The starting design is a 90-residue helical minibinder set against a cupin domain-containing protein from Actinomycetes.

Target sequence: MPSKDLRASIVQAGDVELSHEPIGEDQRADGQEPATTGYAELGTLGNAEVGIWEMSAGAMRDIESDEYFAVLSGLATVQILEADGFGAQELRLVPGSIARLHAGMRTQWTVTETLRKFYFTL

Starting design: EEENLEPYSLYVLLRSHLASAKSPEERREAKEMFRRVMFGPRGDEARRAFSRIVRELAAQGASDEEIGRALRREAERVLEQNAREAAAAQ

Predicted complex (target, then binder):
Amino acid sequence: MPSKDLRASIVQAGDVELSHEPIGEDQRADGQEPATTGYAELGTLGNAEVGIWEMSAGAMRDIESDEYFAVLSGLATVQILEADGFGAQELRLVPGSIARLHAGMRTQWTVTETLRKFYFTL
Amino acid sequence: EEENLEPYSLYVLLRSHLASAKSPEERREAKEMFRRVMFGPRGDEARRAFSRIVRELAAQGASDEEIGRALRREAERVLEQNAREAAAAQ
Repeated sequence: MPSKDLRASIVQAGDVELSHEPIGEDQRADGQEPATTGYAELGTLGNAEVGIWEMSAGAMRDIESDEYFAVLSGLATVQILEADGFGAQELRLVPGSIARLHAGMRTQWTVTETLRKFYFTL
Repeated sequence: EEENLEPYSLYVLLRSHLASAKSPEERREAKEMFRRVMFGPRGDEARRAFSRIVRELAAQGASDEEIGRALRREAERVLEQNAREAAAAQ
């Protein structure tokens, strides 16, 4: 059934409260205290999930899905590893950065200031 | 000649898991399962198996949904094997 709430909406992205959880053991680079992440899904647009995601200062490795995101606040770098047919890249993330990640990319995130992003993901 | 199919198989896996998810939680769980396989002790073997499965089923004209189900079964098998090997080592 389609949603009955076909009304315009507005969200102040910086005011969205996010509950953080530690990253998984499989995502940790060492035995130090893990970074944490949180997210809130705002809704869908077509097949894409749209939401707010946040990561505390620290490091995380990940396998990406298809995604666009825009950085709202914070500082980080994302290393895309040369693997699985993808070439190595480095993305320096600052507020205002818009980035595209492809499904299957292996990444290393290094966050130096808590990073909050608006995302569009499949 | 043959292109590198590893990114394609990972792409199909994610799309299949996400396409079959009925909630945001199910979508996140699918991504977590995929990540645990790929970062686990059999990750390299699993990636190669995924590529083989995709190539085989695509050659047969299988839909993305059919391919995704096969990949999910393989991922589950790998996680079960990892768990049993971990238990046996203790």

All structures and binding changes described here are computational predictions, not experimental observations. The binder's second helix supplies much of the interface: Arg28 hydrogen-bonds to target Tyr39, Arg35 pairs with target Asp26, and Met38 and Phe39 rest on target Ile63. On the first helix, Leu10 lies against target Asp84 and Gly104, while Tyr11 and Leu14 meet target Ala103. Each variant is compared with the parent sequence, the best design up to that point.

Phe39→Leu: binding is predicted to improve greatly over the parent sequence. Leucine keeps the ring's contacts with target Asp26, Arg61, Asp62 and Ile63 and adds a backbone hydrogen bond to Arg61. Binder Leu10 now reaches target Ile63 and Arg106, although some other first-helix contacts lapse. The smaller side chain may let the binder settle more snugly, and the swap is carried forward.

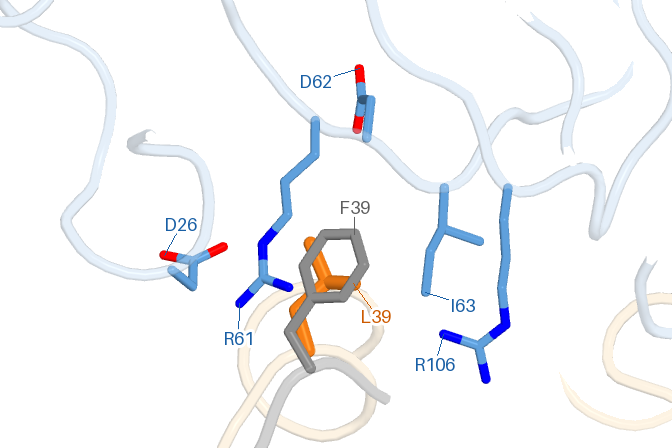
Phe39→Leu, with the old side chain in gray, the new one in orange, and target Asp26, Arg61, Asp62, Ile63 and Arg106 in blue. In every panel, a dashed line is a polar contact in that particular model; the text counts only contacts that most of the models share.

Variant Arg28→Ile, assessed against the target, shows a large loss in predicted affinity. In the parent, arginine lies against target Tyr39, hydrogen-bonds to it and forms salt bridges with target Glu41 and Glu49. Isoleucine offers neither charge nor a side-chain donor, which may explain why the binder cannot be placed reliably.

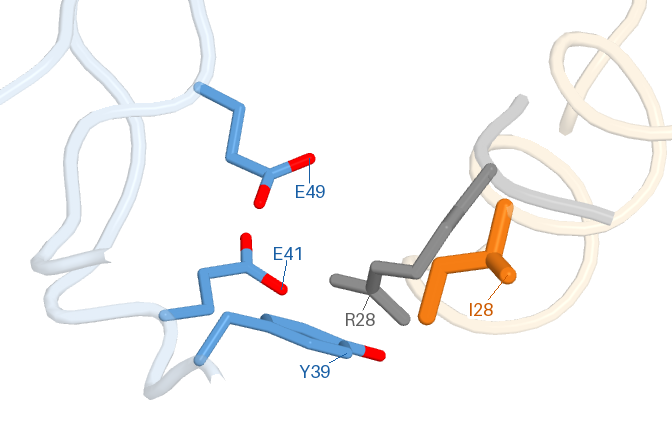
Arg28→Ile beside target Tyr39, Glu41 and Glu49.

In modelled binding, the Pro24→Gly + Phe34→Met variant is severely impaired. These second-helix positions give up proline's packing on target Thr44 and phenylalanine's glancing contact with target Ile63, with nothing lasting in return. Glycine may also loosen the start of the helix, but the effects of the swaps cannot be separated.

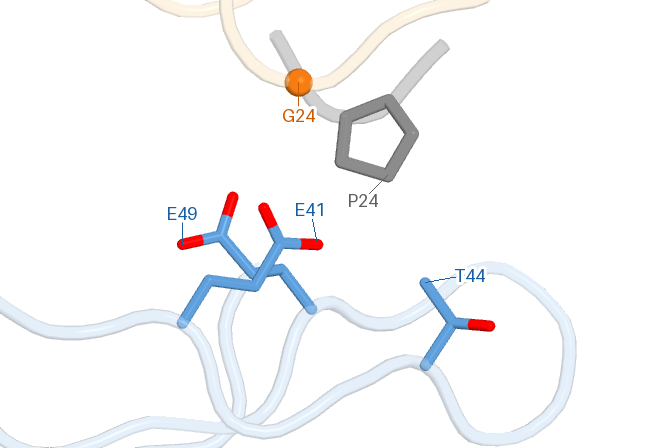
Pro24→Gly near target Glu41, Thr44 and Glu49.

Met38→Phe is expected to weaken the complex considerably. The ring sits on target Ile63 as methionine does, and binder Arg35 even gains a hydrogen bond to target Gln27. The contacts do not explain the loss, though a rigid ring may fit less well than a flexible chain.

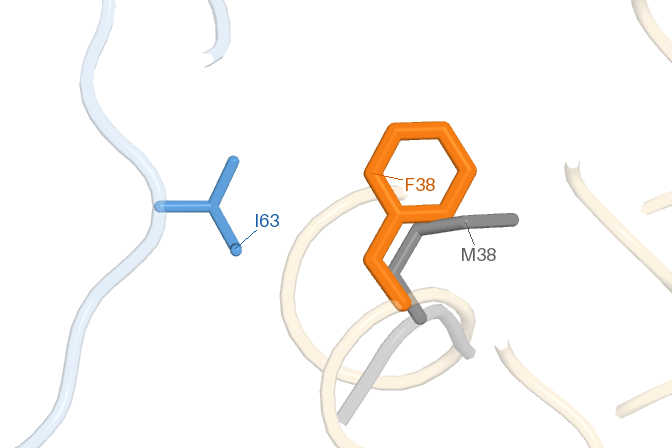
Met38→Phe against target Ile63.

Lys31→His: computed binding improves over the parent sequence. Midway along the second helix, lysine touches target Ser65 and bonds to the backbone of target Leu122. Histidine bonds instead to the backbone of target Ile63 and lies against Glu64 and Ser65, plausibly reinforcing the segment that the helix already grips. His31 joins the parent.

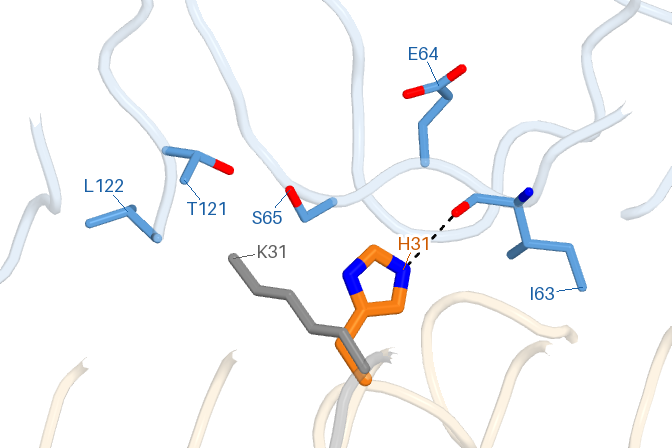
Lys31→His among target Ile63, Glu64, Ser65 and Leu122.

Variant Met38→Leu brings a large predicted loss in affinity. A backbone hydrogen bond to target Arg106 appears, but both this position and binder Leu10 lose their hold on target Ile63. The shorter, branched leucine seems unable to reproduce methionine's fit.

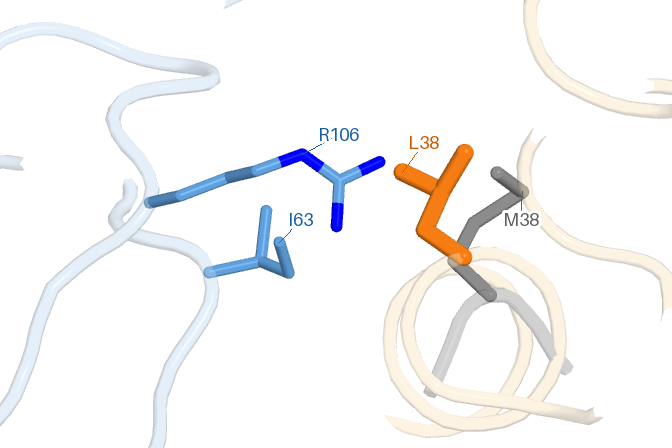
Met38→Leu with target Ile63 and Arg106.

As for binding, the Arg28→Lys + His31→Arg variant is predicted to be much impaired. Lys28 keeps only the salt bridge to target Glu41. Arg31 takes over target Glu49 and touches Leu122, but abandons histidine's contacts along target Ile63 to Ser65. Positive charge alone appears insufficient here, although neither swap can be blamed individually.

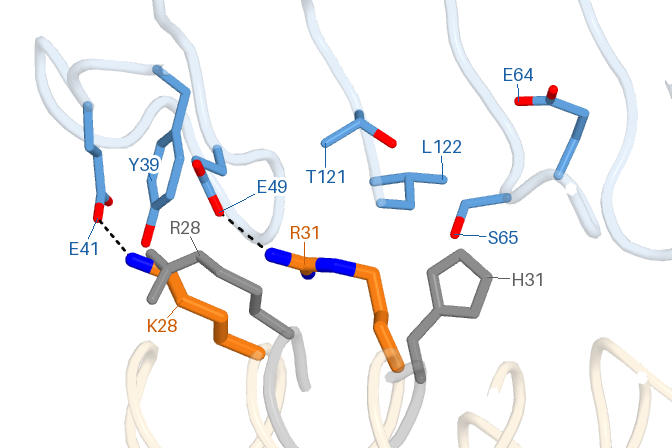
Arg28→Lys + His31→Arg with target Tyr39, Glu41, Glu49, Glu64, Ser65 and Leu122.

Arg28→Met is expected to weaken the complex sharply, and no dependable binding arrangement emerges. Methionine is long and flexible, but it lacks the guanidinium group with which arginine engages target Tyr39, Glu41 and Glu49.

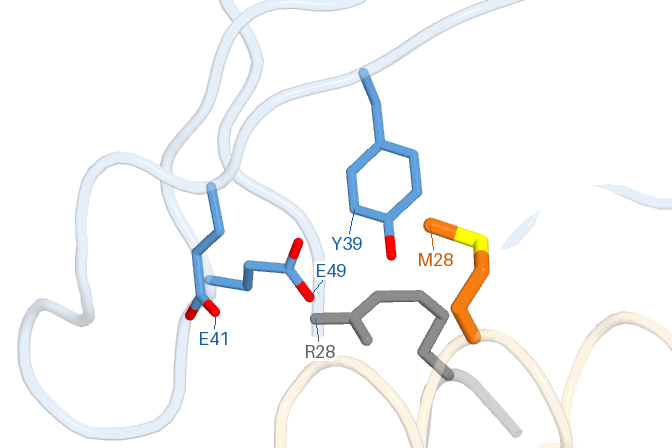
Arg28→Met near target Tyr39, Glu41 and Glu49.

Tyr11→Met: predicted binding deteriorates relative to the parent sequence. Tyrosine rests on target Ala103, whereas methionine only grazes Ala103 and Gly104, and binder Leu10 loses a backbone hydrogen bond to target Asp84. A broad ring probably covers these small target residues better.

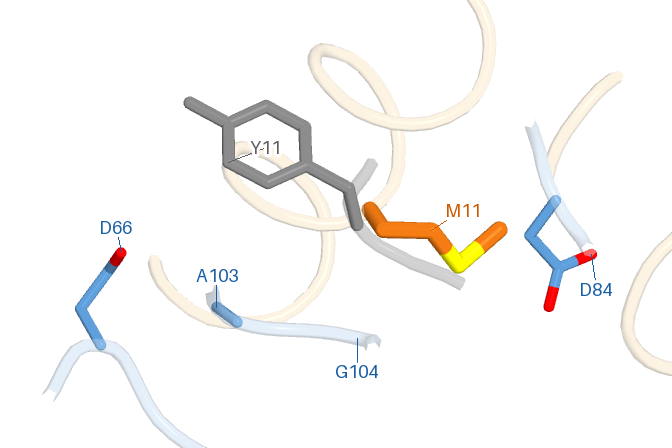
Tyr11→Met with target Asp66, Asp84, Ala103 and Gly104.

Variant Leu39→Tyr, modelled against the target, shows a large loss in affinity. Tyrosine stays on target Arg61, Asp62 and Ile63 and bonds to the Asp62 backbone, but forfeits the contact with target Asp26 and the backbone bond to Arg61. Since phenylalanine also fares worse than leucine, the site seems to disfavor aromatic bulk.

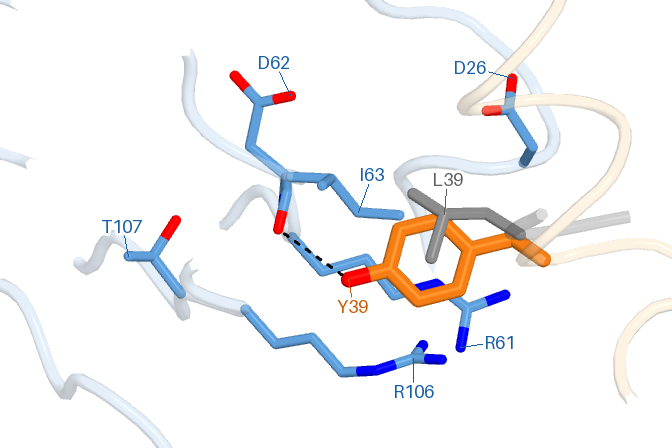
Leu39→Tyr among target Asp26, Arg61, Asp62 and Ile63.

In predicted binding, the Leu14→Trp + Arg28→Tyr variant is heavily impaired. The parent's leucine sits on target Ala103 and its arginine bridges target Glu41 and Glu49, whereas the variant's placement is too uncertain to assign contacts. Losing arginine could suffice, so tryptophan's effect is unresolved.

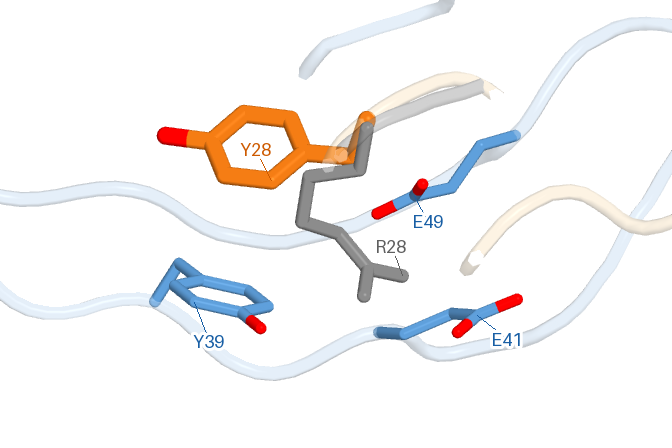
Arg28→Tyr, with the variant laid onto the parent's pose beside target Tyr39, Glu41 and Glu49.

Arg35→Gln is expected to weaken the complex substantially. Arginine forms a salt bridge with target Asp26 and leans on Gln27. Glutamine turns instead to hydrogen-bond with target Asp62 and the Ile63 backbone, while binder Leu39 loses touch with Asp62. These neutral bonds apparently cannot replace the charge pair.

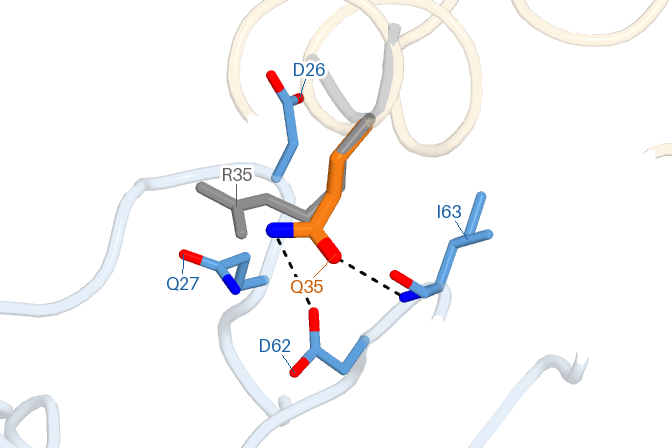
Arg35→Gln with target Asp26, Gln27, Asp62 and Ile63.

Met38→Tyr: modelled binding falls far below that of the parent sequence. Contact with target Ile63 persists, but binder Leu10 loses its backbone bond to target Asp84. Together with phenylalanine and leucine, this suggests that position 38 needs a slender, unbranched chain.

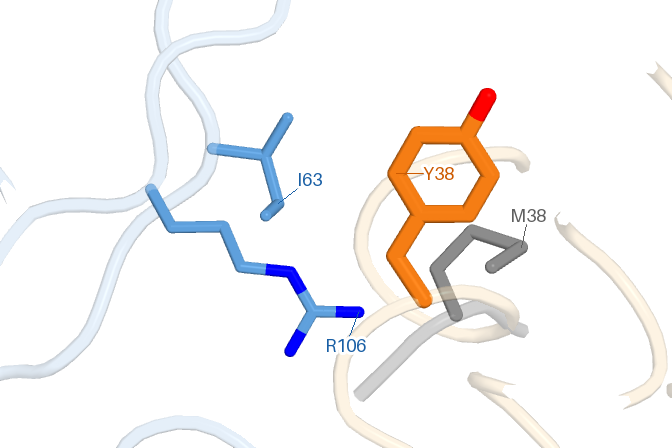
Met38→Tyr beside target Ile63 and Arg106.

Variant Glu1→Asn + Arg27→Lys yields a gain in predicted affinity. The binder's first residue has no stable target contact in either form. On the second helix, Arg27 brushes target Leu122, and lysine brushes target Asn47 as well. Binder Glu25 no longer sits near target Glu41, which may relieve repulsion, but the contacts explain little and neither swap can be credited alone. Both are carried forward.

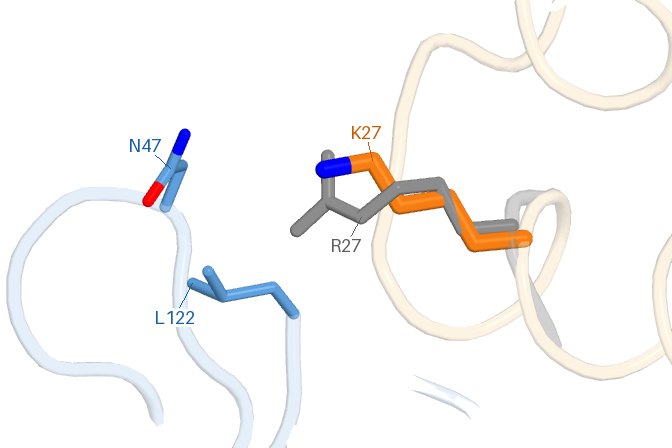
Arg27→Lys near target Asn47 and Leu122.

In computed binding, the Gln60→Arg variant is impaired. Neither side chain at this third-helix position engages the target consistently, and binder Lys27 gains a hydrogen bond to the backbone of target Asn47, so the contacts leave the decline unexplained.

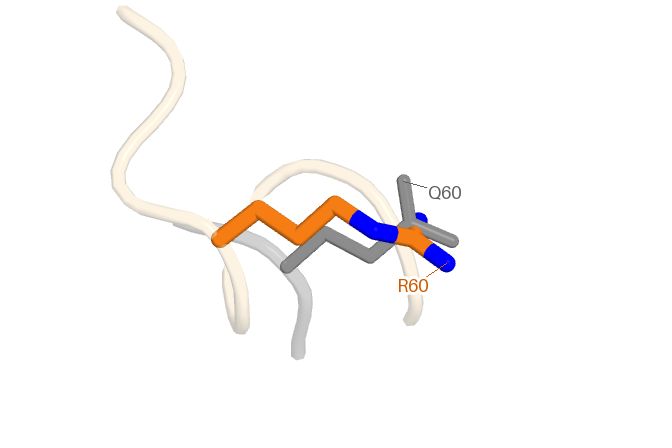
Gln60→Arg, with no target residue close enough to be drawn.

Arg28→Met, now made in the parent carrying Asn1 and Lys27, is again expected to weaken the complex greatly. This time methionine settles on target Tyr39, but without arginine's hydrogen bond or its salt bridges to target Glu41 and Glu49. Packing alone therefore seems inadequate.

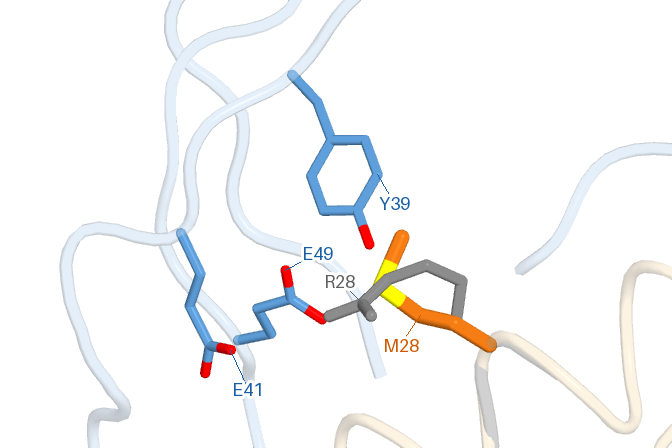
Arg28→Met with target Tyr39, Glu41 and Glu49.

Leu10→Phe + Arg28→Phe: binding is predicted to deteriorate steeply from the parent sequence. The swaps enlarge a leucine nestled among target Ile63, Asp84, Gly104 and Arg106 and remove the charge facing target Glu41 and Glu49. No trustworthy placement results, and the share due to Phe10 is unknown.

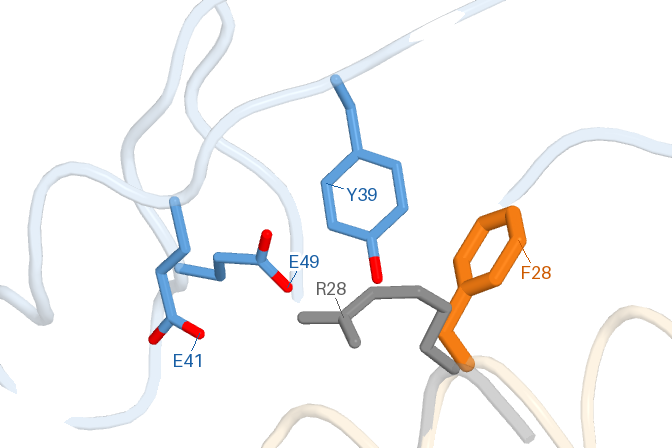
Arg28→Phe, with the variant superimposed on the parent's pose near target Tyr39, Glu41 and Glu49.

Variant Arg28→Trp shows a large loss in computed affinity. An indole could in principle stack on target Tyr39, but it cannot replace arginine's salt bridges to the nearby glutamates, and the binder's position on the target becomes uncertain.

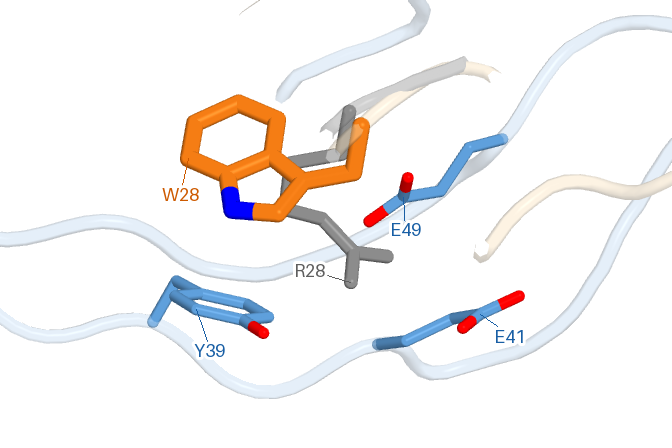
Arg28→Trp, with the variant laid onto the parent's pose by target Tyr39, Glu41 and Glu49.

As for binding, the Leu14→Arg variant is predicted to be strongly impaired. Arginine retains the contact with target Ala103 and adds a salt bridge to target Asp66. However, binder Leu10 loses its packing on target Ile63 and Gly104 and its backbone bond to target Asp84. The new charge pair may come at the cost of the first helix's seating.

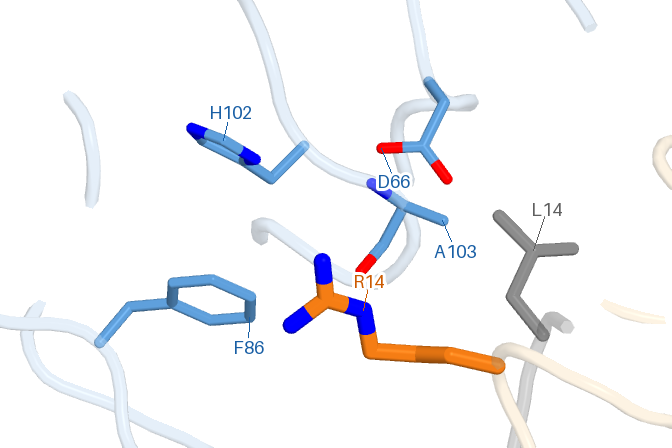
Leu14→Arg, with the old binder laid onto the new pose beside target Asp66, Phe86, His102 and Ala103.

The best design overall carries Glu1→Asn + Arg27→Lys + Lys31→His + Phe39→Leu. Its interface is modelled with confidence, and it is predicted to bind far better than the starting design.

Final design: NEENLEPYSLYVLLRSHLASAKSPEEKREAHEMFRRVMLGPRGDEARRAFSRIVRELAAQGASDEEIGRALRREAERVLEQNAREAAAAQ

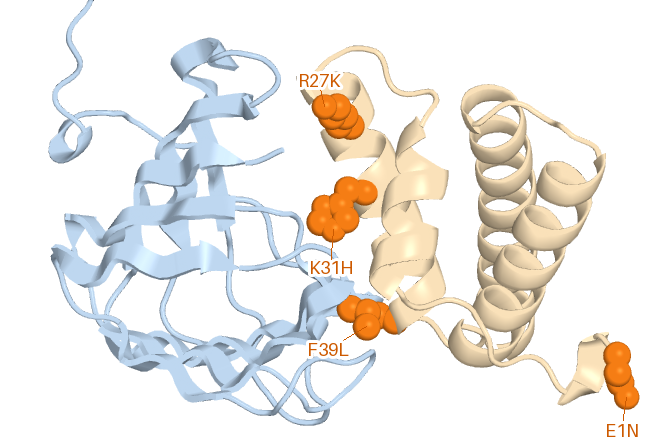
The final complex, with the target in pale blue, the binder in pale orange and the side chains that differ from the start as orange spheres.

The predictions favor a binder that surrounds target Ile63 with well-fitted hydrophobic side chains and meets the neighboring acidic residues with arginines. On the binder, Leu10, Phe34, Met38 and Leu39 form that hydrophobic group, with flexible methionine preferred at 38 and compact leucine at 39. Arg28 serves target Tyr39, Glu41 and Glu49 together, Arg35 pairs with target Asp26, and His31 hydrogen-bonds to target Ser65 and the Ile63 backbone. Binder Tyr11 and Leu14 cover target Ala103, while Arg15 and Arg47, whose importance is untested, form salt bridges with target Asp66 and Asp84 respectively. The predictions argue against replacing the binder's arginines at 28 and 35, against rings at 38 or 39 and leucine at 38, and against methionine at 11 or arginine at 14. An added hydrogen bond or salt bridge appears to be a poor trade when established packing is lost with it.